Designing a minibinder for a MIP18 family-like protein

The target is a MIP18 family-like domain-containing protein from Rhodobacterales. Its binding site is built mostly from loops, with a few helical residues, and sets an acidic patch beside a group of hydrophobic side chains.

Target sequence: MTDSDAPVEGTPLIKPSSTDHPLHEAIVEACRSVYDPEIPVNIYDLGLIYTIDINEENAVHVIMSLTAPGCPVAGEMPGWVADAIEPLPGVKQVDVDLAWEPPWGMEMMSDEARLELGFM

Starting binder, 64 residues: PGPLLREADFIMENPEAATAYSFLTAHVRLMRLVRENGGDPRLVRFTERFKRAIMEFMERRAHR

Structure prediction before any mutation:
């Protein structure tokens, strides 16, 4: 059953992603190296990464949100994500874009993030 | 600690006016305050009230 709008079960990814691609796991780990400046949780587990698309040419397109659109570092986070992914072996190109919808919310955090922050 | 506690009270009384980020950052700061004050029972109790407010907020967004 194909559901083009379905979240990826067992992950904080809220939209379909290239989970079967050989580079997927490495890209997730790269995202886990990027942290929010105020919250002691990586941005992947915070649920800020909405989609990871990887084509057959190994071009990577990440769609992400920000925790605080008015934050001075908000414009820099997509660059931090691209910088983490770009050096991975096999990655040909990285584009990271901001999502306008849906706005990020705490319900997007992974179980791991919720546990670390004391919600579970 | 006074400004943080007042902000947290405001958020609990007006959850629709708070952003998810402000809710979460206040929680993180409260956890740190409890740690820095040796687990003061009044602060622990306050922080638990605040955490319940966060969990209720998340539960309402999870429905439908």
């Amino acid at each position: 059953m194909t559901d083009s709008d379905a979240p990826v079960e067992g992950t904080p990814l809220i939209k379909p992603s290239s989970t079967d691609h050989p580079l997927h796991e490495a890209i997730v780990e790269a995202c886990r190296s990027v942290y929010d400046p105020e919250i002691p949780v990586n941005i992947y587990d915070l649920g800020l990464i909405y989609t990871i698309d990887i084509n057959e040419e190994n071009a990577v397109h990440v769609i992400m949100s920000l925790t605080a659109p008015g934050c001075p570092v908000a414009g820099e986070m997509p660059g931090w994500v691209a910088d983490a992914i770009e050096p991975l072996p096999g990655v040909k190109q990285v584009d990271v874009d901001l999502a306008w919808e849906p706005p990020w919310g705490m319900e997007m955090m992974s179980d791991e993030a919720r546990l670390e922050l004391g919600f579970m | 600690p006074g400004p943080l506690l007042r902000e947290a009270d405001f958020i609990m009384e007006n959850p629709e006016a708070a952003t998810a980020y402000s809710f979460l950052t206040a929680h993180v700061r409260l956890m740190r305050l409890v740690r820095e004050n040796g687990g003061d029972p009044r602060l622990v109790r306050f922080t638990e009230r605040f955490k319940r407010a966060i969990m209720e907020f998340m539960e309402r967004r999870a429905h439908r």

The binder meets the target with two helices. Helix 2 carries positions 20 to 32, while helix 3 carries positions 51 to 61 and lies against target M106 and F119. Target residues are always marked as such below, and all others belong to the binder.

The structures here are predicted, and every change in binding is a computer model's assessment of them, with nothing measured. Each round makes its swaps in the best design so far, called the incumbent, and is compared with it. Swaps are carried forward only when the variant becomes the new incumbent.

1. What do A20I and M58L do to the starting design? Predicted affinity decreases. A20 originally rests against target W104 and G105, and M58 against target M106 and F119. The variant cannot be placed reliably on the target, so its contacts are unknown. A branched isoleucine may be too bulky for the alanine's space, but the swap at 58 could also contribute.

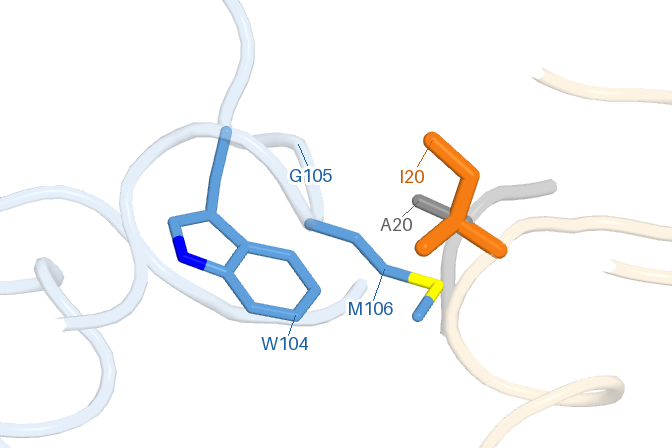
A20I beside target W104, G105 and M106, with the old side chain gray, the new one orange and target residues blue. Here and below, any dashes link polar atoms that lie close in one sampled model; a bond that most other predictions lack is treated as absent in the text.

2. How does the design fare with A20V and K51Q? Predicted affinity decreases sharply, and again there is no dependable model of the complex. Valine adds bulk where A20 meets target W104. Glutamine replaces a lysine that hydrogen-bonds to the backbone of target G118 and lies along target F119. Crowding at 20 and lost reach or charge at 51 are both plausible causes.

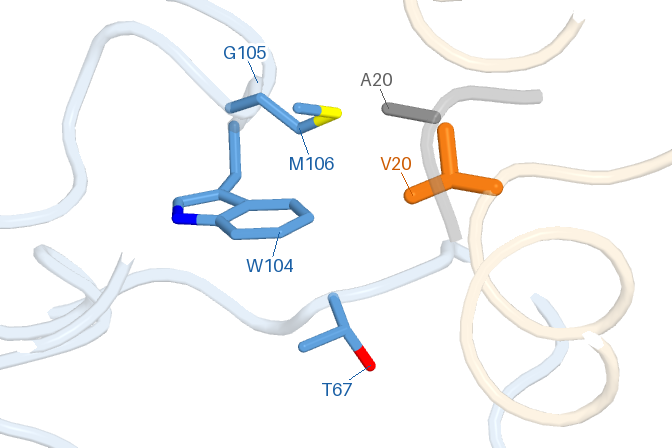
A20V near target T67, W104, G105 and M106.

3. What follows from Y21M with F57E? Predicted affinity increases, and this variant becomes the incumbent. Y21 hydrogen-bonds to target D36 and touches target E38, T67 and A68, whereas M21 settles against target T67 and W104. E57 gives up the phenylalanine's contact with target M106, and L24 loses some contacts too. A flexible, nonpolar methionine may suit the surface near target W104, although neither swap is tested alone.

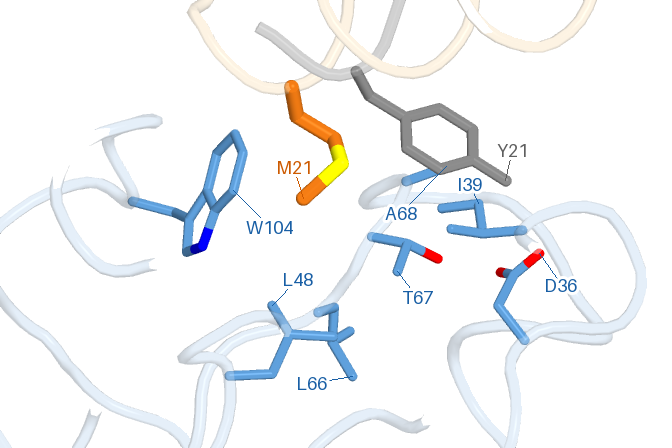
Y21M among target D36, T67, A68 and W104.

4. Where do L24V and T25S take the design? They bring a large decrease in predicted affinity. V24 keeps the leucine's contact with target W104 and adds target M106 and F119. S25 hydrogen-bonds to target E38, where T25 only brushes target I39. Meanwhile the salt bridge from R29 to target E38 disappears, and the new contacts may be poor compensation for that charge pair.

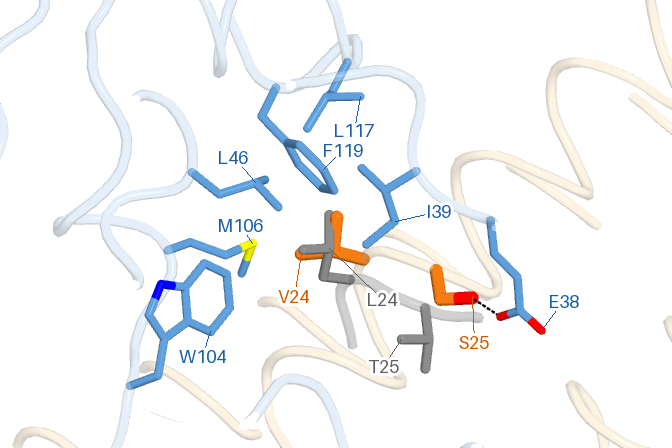
L24V and T25S with target E38, I39, W104, M106 and F119.

5. What is the effect of M21N and M58E? Predicted affinity decreases steeply. N21 hydrogen-bonds to target T67 and touches target A68, but lacks the methionine's contact with target W104. E58 still lies against target M106, now setting a charge on a nonpolar side chain. R29 also loses its salt bridge. Making these hydrophobic contacts polar probably costs more than the hydrogen bond returns.

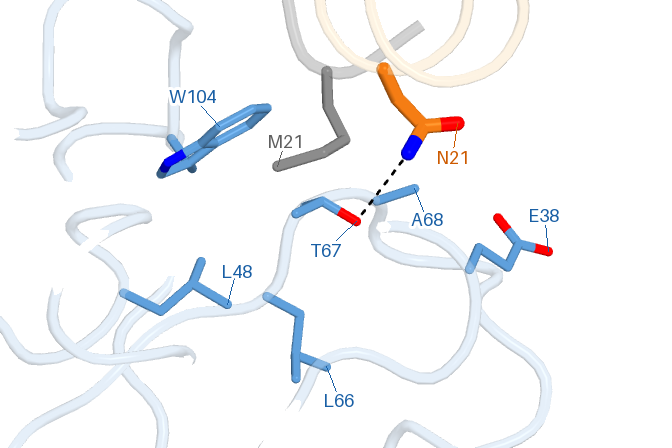
M21N beside target T67, A68 and W104.

6. How do the aromatic swaps M21W and I54Y compare with the incumbent? Predicted affinity decreases. W21 retains target T67 and W104 and extends to target I39, L46 and L48. Y54 adds target M106 to the isoleucine's contact with target F119, and L24 and M55 gain contacts as well. This fuller interface does not explain the result, though fitting large rings may introduce strain.

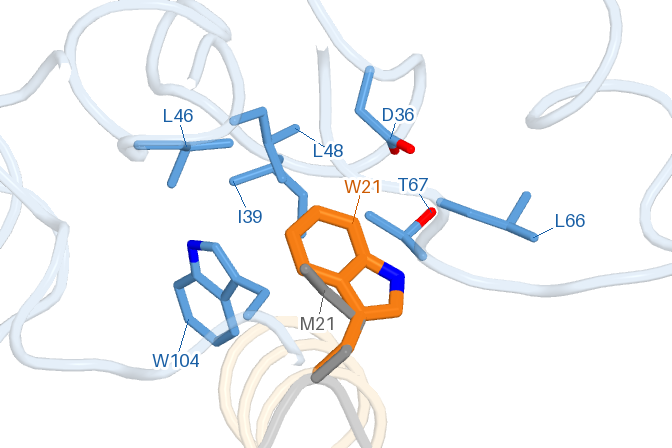
M21W among target I39, L46, L48, T67 and W104.

7. What happens with a pair of leucines, M21L and K51L? There is a large decrease in predicted affinity. L21 touches target T67 and W104, just as methionine does. L51 stays against target F119, but its side chain cannot donate the lysine's hydrogen bond to the backbone of target G118. That bond is the clearest loss and a likely cause, though leucine's different shape at 21 may matter too.

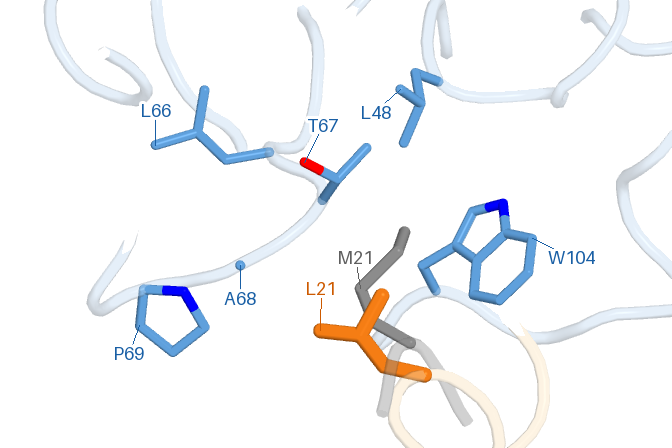
M21L near target L48, T67 and W104.

8. What comes of H27I together with R29I? Predicted affinity decreases greatly, and the model finds no trustworthy placement for the binder. In the incumbent, H27 hydrogen-bonds to the backbone of target L117 and leans on target F119, while R29 pairs with target E38. An isoleucine side chain can make neither polar interaction, which suggests that at least one of them is important.

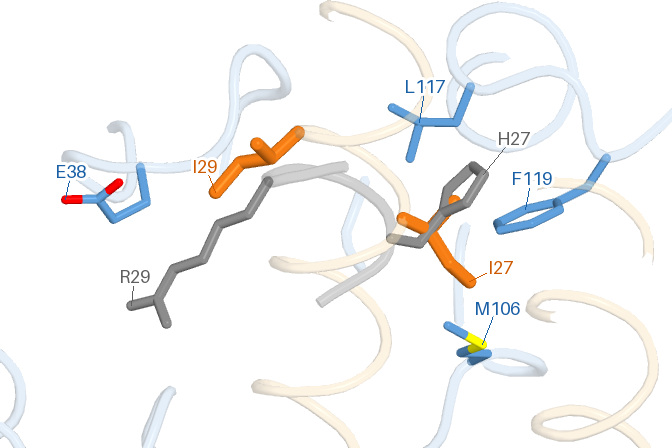
H27I and R29I with target E38, L117 and F119.

9. How does the design respond to R29V and R32K? Its predicted affinity decreases. R29 forms a salt bridge with target E38 and R32 grazes the same residue, but neither replacement keeps a steady hold on the target. V28 gains target P40, while M55 loses target F119. Losing the charge pair is the simplest reading, since valine is both short and neutral.

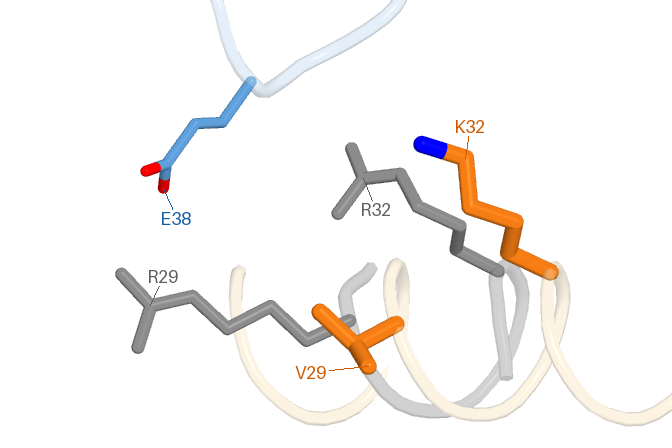
R29V and R32K beside target E38.

10. What do M21H and L24V bring? Predicted affinity decreases markedly. H21 hydrogen-bonds to target E38 and touches target T67 and A68, while V24 meets target I39, M106 and F119. Neither reaches target W104, which both M21 and L24 contact in the incumbent. Withdrawing nonpolar side chains from that broad ring may account for the decrease.

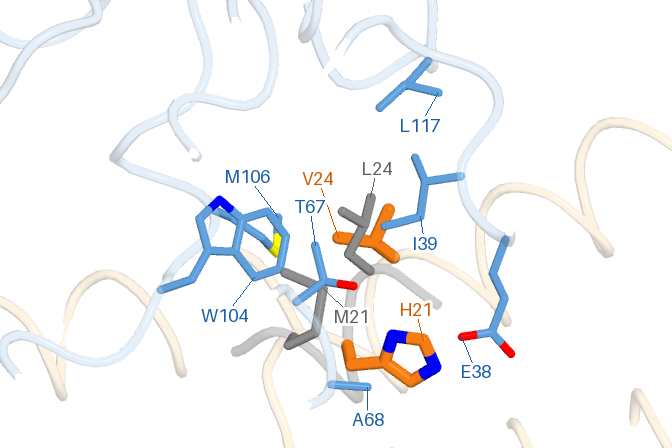
L24V and M21H with target E38, I39, T67, W104 and M106.

11. What if M21Y restores the starting tyrosine, alongside M58Y? The result is a large decrease in predicted affinity. Y21 lies against target E38, I39, T67 and A68, leaving target W104. Y58 keeps target M106 and adds target E107, and L24 and V28 also gain contacts. The outcome fits a preference for methionine at 21, but the ring at 58 could share responsibility.

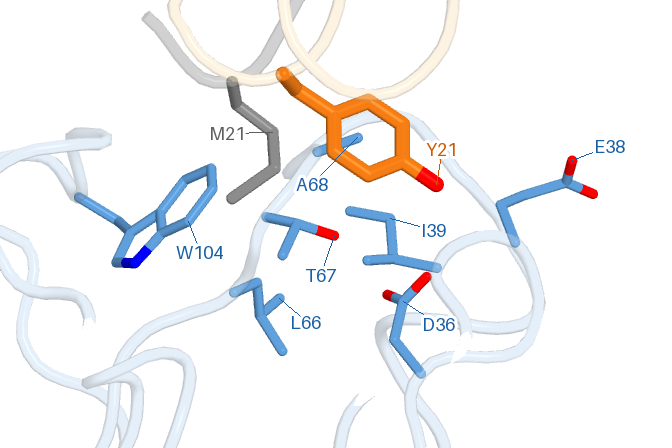
M21Y among target E38, I39, T67, A68 and W104.

12. How do M31V and R32L turn out? Predicted affinity decreases. M31 reaches target L117, whereas the shorter valine has no lasting contact with the target. L32 likewise gives up the arginine's faint contact with target E38. Position 31 may need a long side chain, and removing a positive charge near the acidic patch may add to the cost.

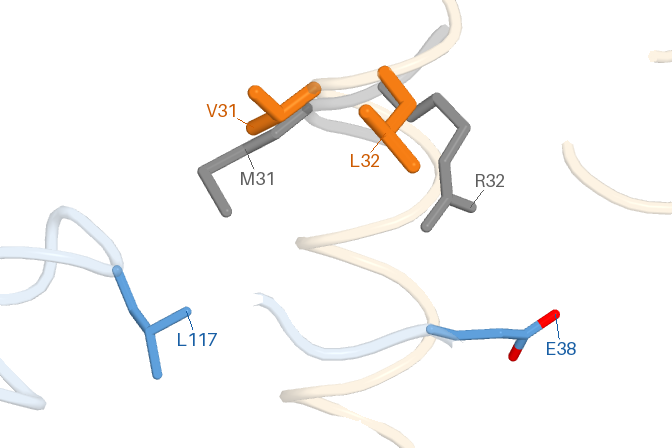
M31V and R32L with target E38 and L117.

13. What results from L24Y and M55V? Predicted affinity decreases sharply. Before the swaps, L24 sits against target W104 and M55 against target F119. Afterward the binding arrangement is too uncertain to read. Tyrosine may be too large or too polar for the hydrophobic surroundings of position 24, but its effect cannot be separated from the shortening at 55.

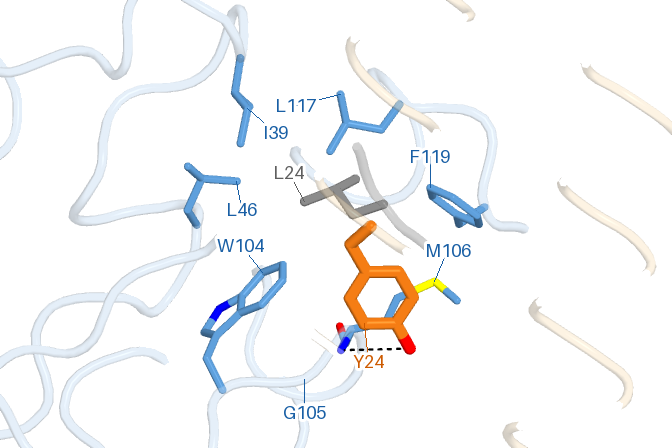
L24Y among target I39, W104, M106, L117 and F119.

14. What do the charged swaps S22E and T25K do? Predicted affinity increases, and both pass into the new incumbent. Where T25 only skims target I39, K25 rests against it and forms salt bridges with target D36 and E38. L24 also gains target I39. Position 22 has no steady target contact before or after, so the lysine is the likelier contributor, with a nonpolar stem and a charged tip that suit this loop.

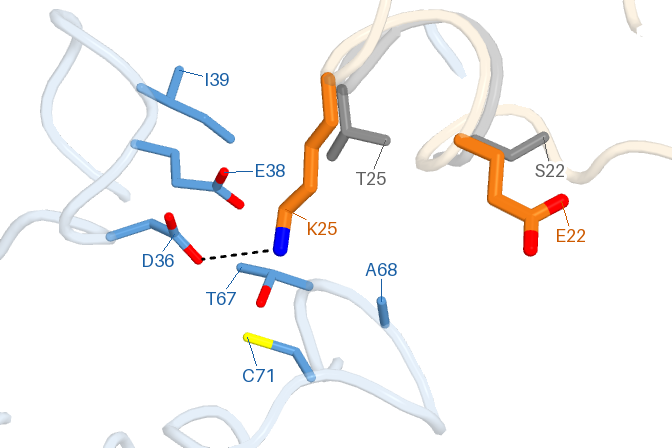
T25K and S22E near target D36, E38 and I39.

15. How does the incumbent take L24F and K51R? Predicted affinity decreases greatly. F24 keeps the leucine's contacts with target I39, W104 and L117 and adds target L46, M109 and F119. However, R51 only grazes target G118, losing the lysine's hydrogen bond there and its contact with target F119. H27 also loses its bond to the backbone of target L117. The extra hydrophobic contact apparently cannot make up for these backbone bonds.

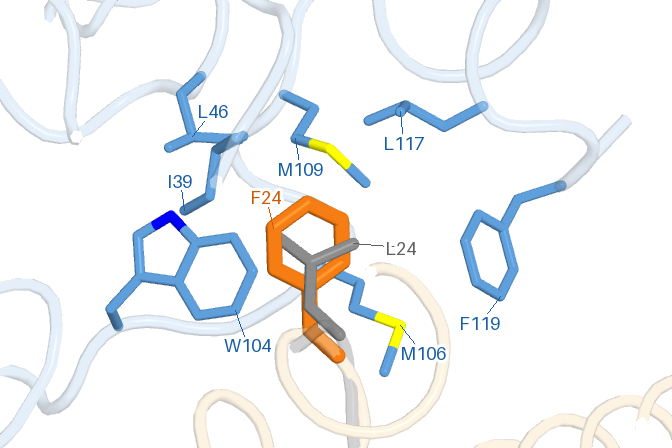
L24F among target I39, L46, W104, M109, L117 and F119.

16. What happens when F23W accompanies M31R? Predicted affinity increases, making this variant the incumbent. R31 preserves the methionine's contact with target L117 and adds hydrogen bonds to the backbone of target E116 and L117. W23, like F23, makes only glancing contact with target M106. Although L24 loses target I39 and M55 loses target F119, arginine's long reach and donor groups plausibly outweigh those losses. A contribution from the tryptophan remains possible.

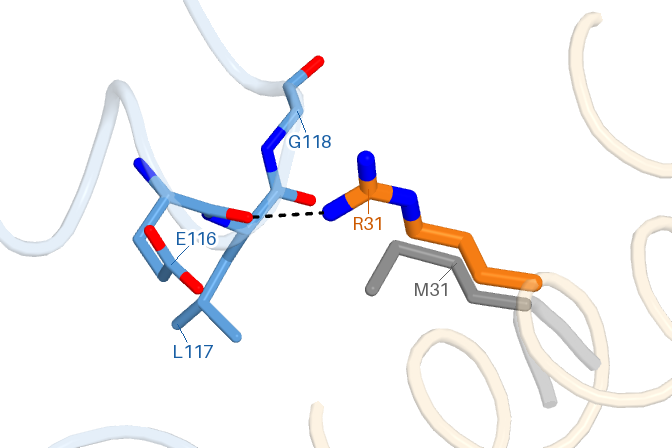
M31R beside target E116, L117 and G118.

17. Where do K25A and R31Q lead? To a steep decrease in predicted affinity. In this incumbent, K25 forms a salt bridge with target D36 and lies along target E38 and I39, which A25 scarcely reaches. Q31 only brushes target L117 and makes none of the arginine's backbone bonds. L24 and V28 pick up target I39, but the outcome suggests that one or both of the long, positive side chains matter more.

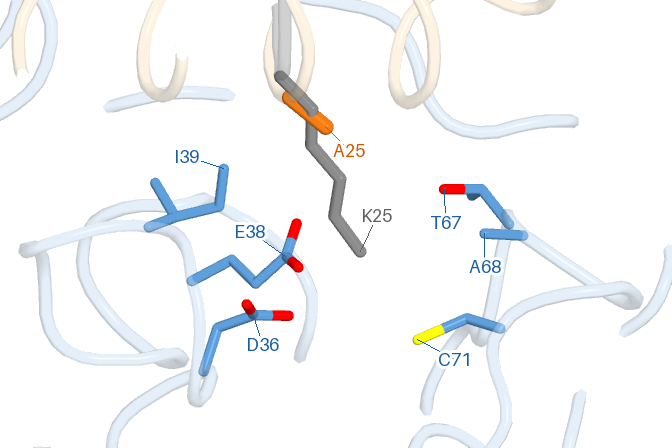
K25A near target D36, E38 and I39.

18. What is the outcome of R31V with K51F? Predicted affinity decreases by a wide margin. V31 has no steady contact in place of the arginine's bonds to target E116 and L117. F51 still touches target F119 but cannot bond to target G118, and L24 loses target M106. Both swaps remove donors to the same stretch of target backbone, which probably explains much of the decrease.

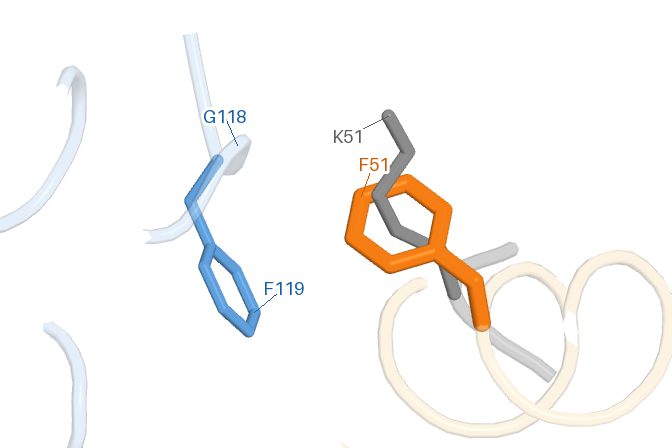
K51F beside target G118 and F119.

19. How do A20Q and L24P affect the design? Predicted affinity decreases sharply, with no reliable picture of the complex. In the incumbent, A20 touches target W104, and L24 nestles among target W104, M106, L117 and F119. Proline lacks the backbone hydrogen that a helix uses for bonding and may distort helix 2, while glutamine may crowd the alanine's space.

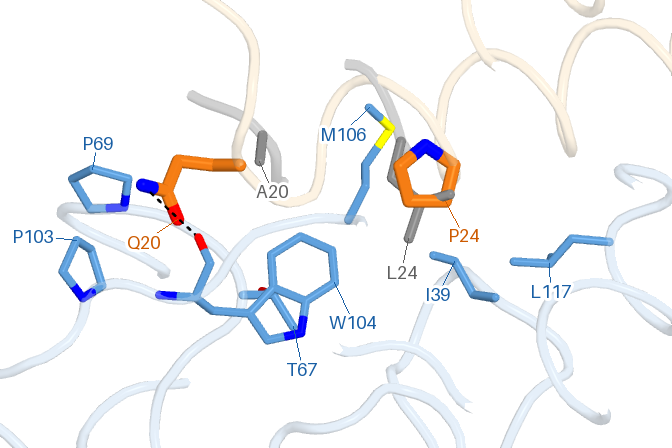
L24P and A20Q with target I39, W104, M106 and L117.

The best design overall comes from round 16. It carries Y21M, S22E, F23W, T25K, M31R and F57E. Its predicted affinity is far higher than that of the starting design, and its interface is modelled with confidence.

Final binder: PGPLLREADFIMENPEAATAMEWLKAHVRLRRLVRENGGDPRLVRFTERFKRAIMEEMERRAHR

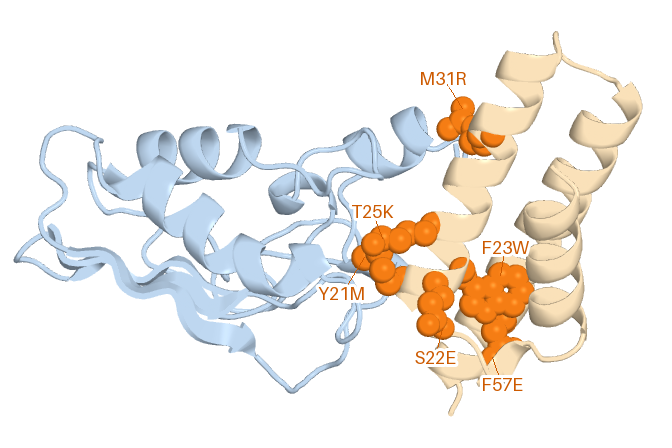
The whole final complex, with the target pale blue, the binder pale orange and side chains that differ from the start as orange spheres.

Because the swaps come in pairs, the preferences of single positions are inferences. At the hydrophobic part of the site, the predictions favor a small alanine at 20, a flexible methionine at 21 and a leucine at 24, all against target W104. L24 also meets target M106, L117 and F119. Nonpolar side chains complete this surface, with V28 on target P40, I54 on target M106 and F119, and M58 on target M106.

Around that surface, the predictions favor positive charges and hydrogen-bond donors. K25 and R29 pair with target D36 and E38 in the acidic loop. H27, R31 and K51 bond to the target backbone from E116 to G118. E22, W23 and E57 make little or no target contact, so their value is uncertain.

The predictions disfavor variants that enlarge position 20, replace M21 or L24, put a charge or a ring at 58, or remove the polar contacts at 25, 27, 29, 31 or 51. Large aromatic side chains can add contacts while predicted affinity still decreases. The favored binder has modestly sized nonpolar side chains on the hydrophobic patch, flanked by side chains that reach the target's acids and backbone oxygens.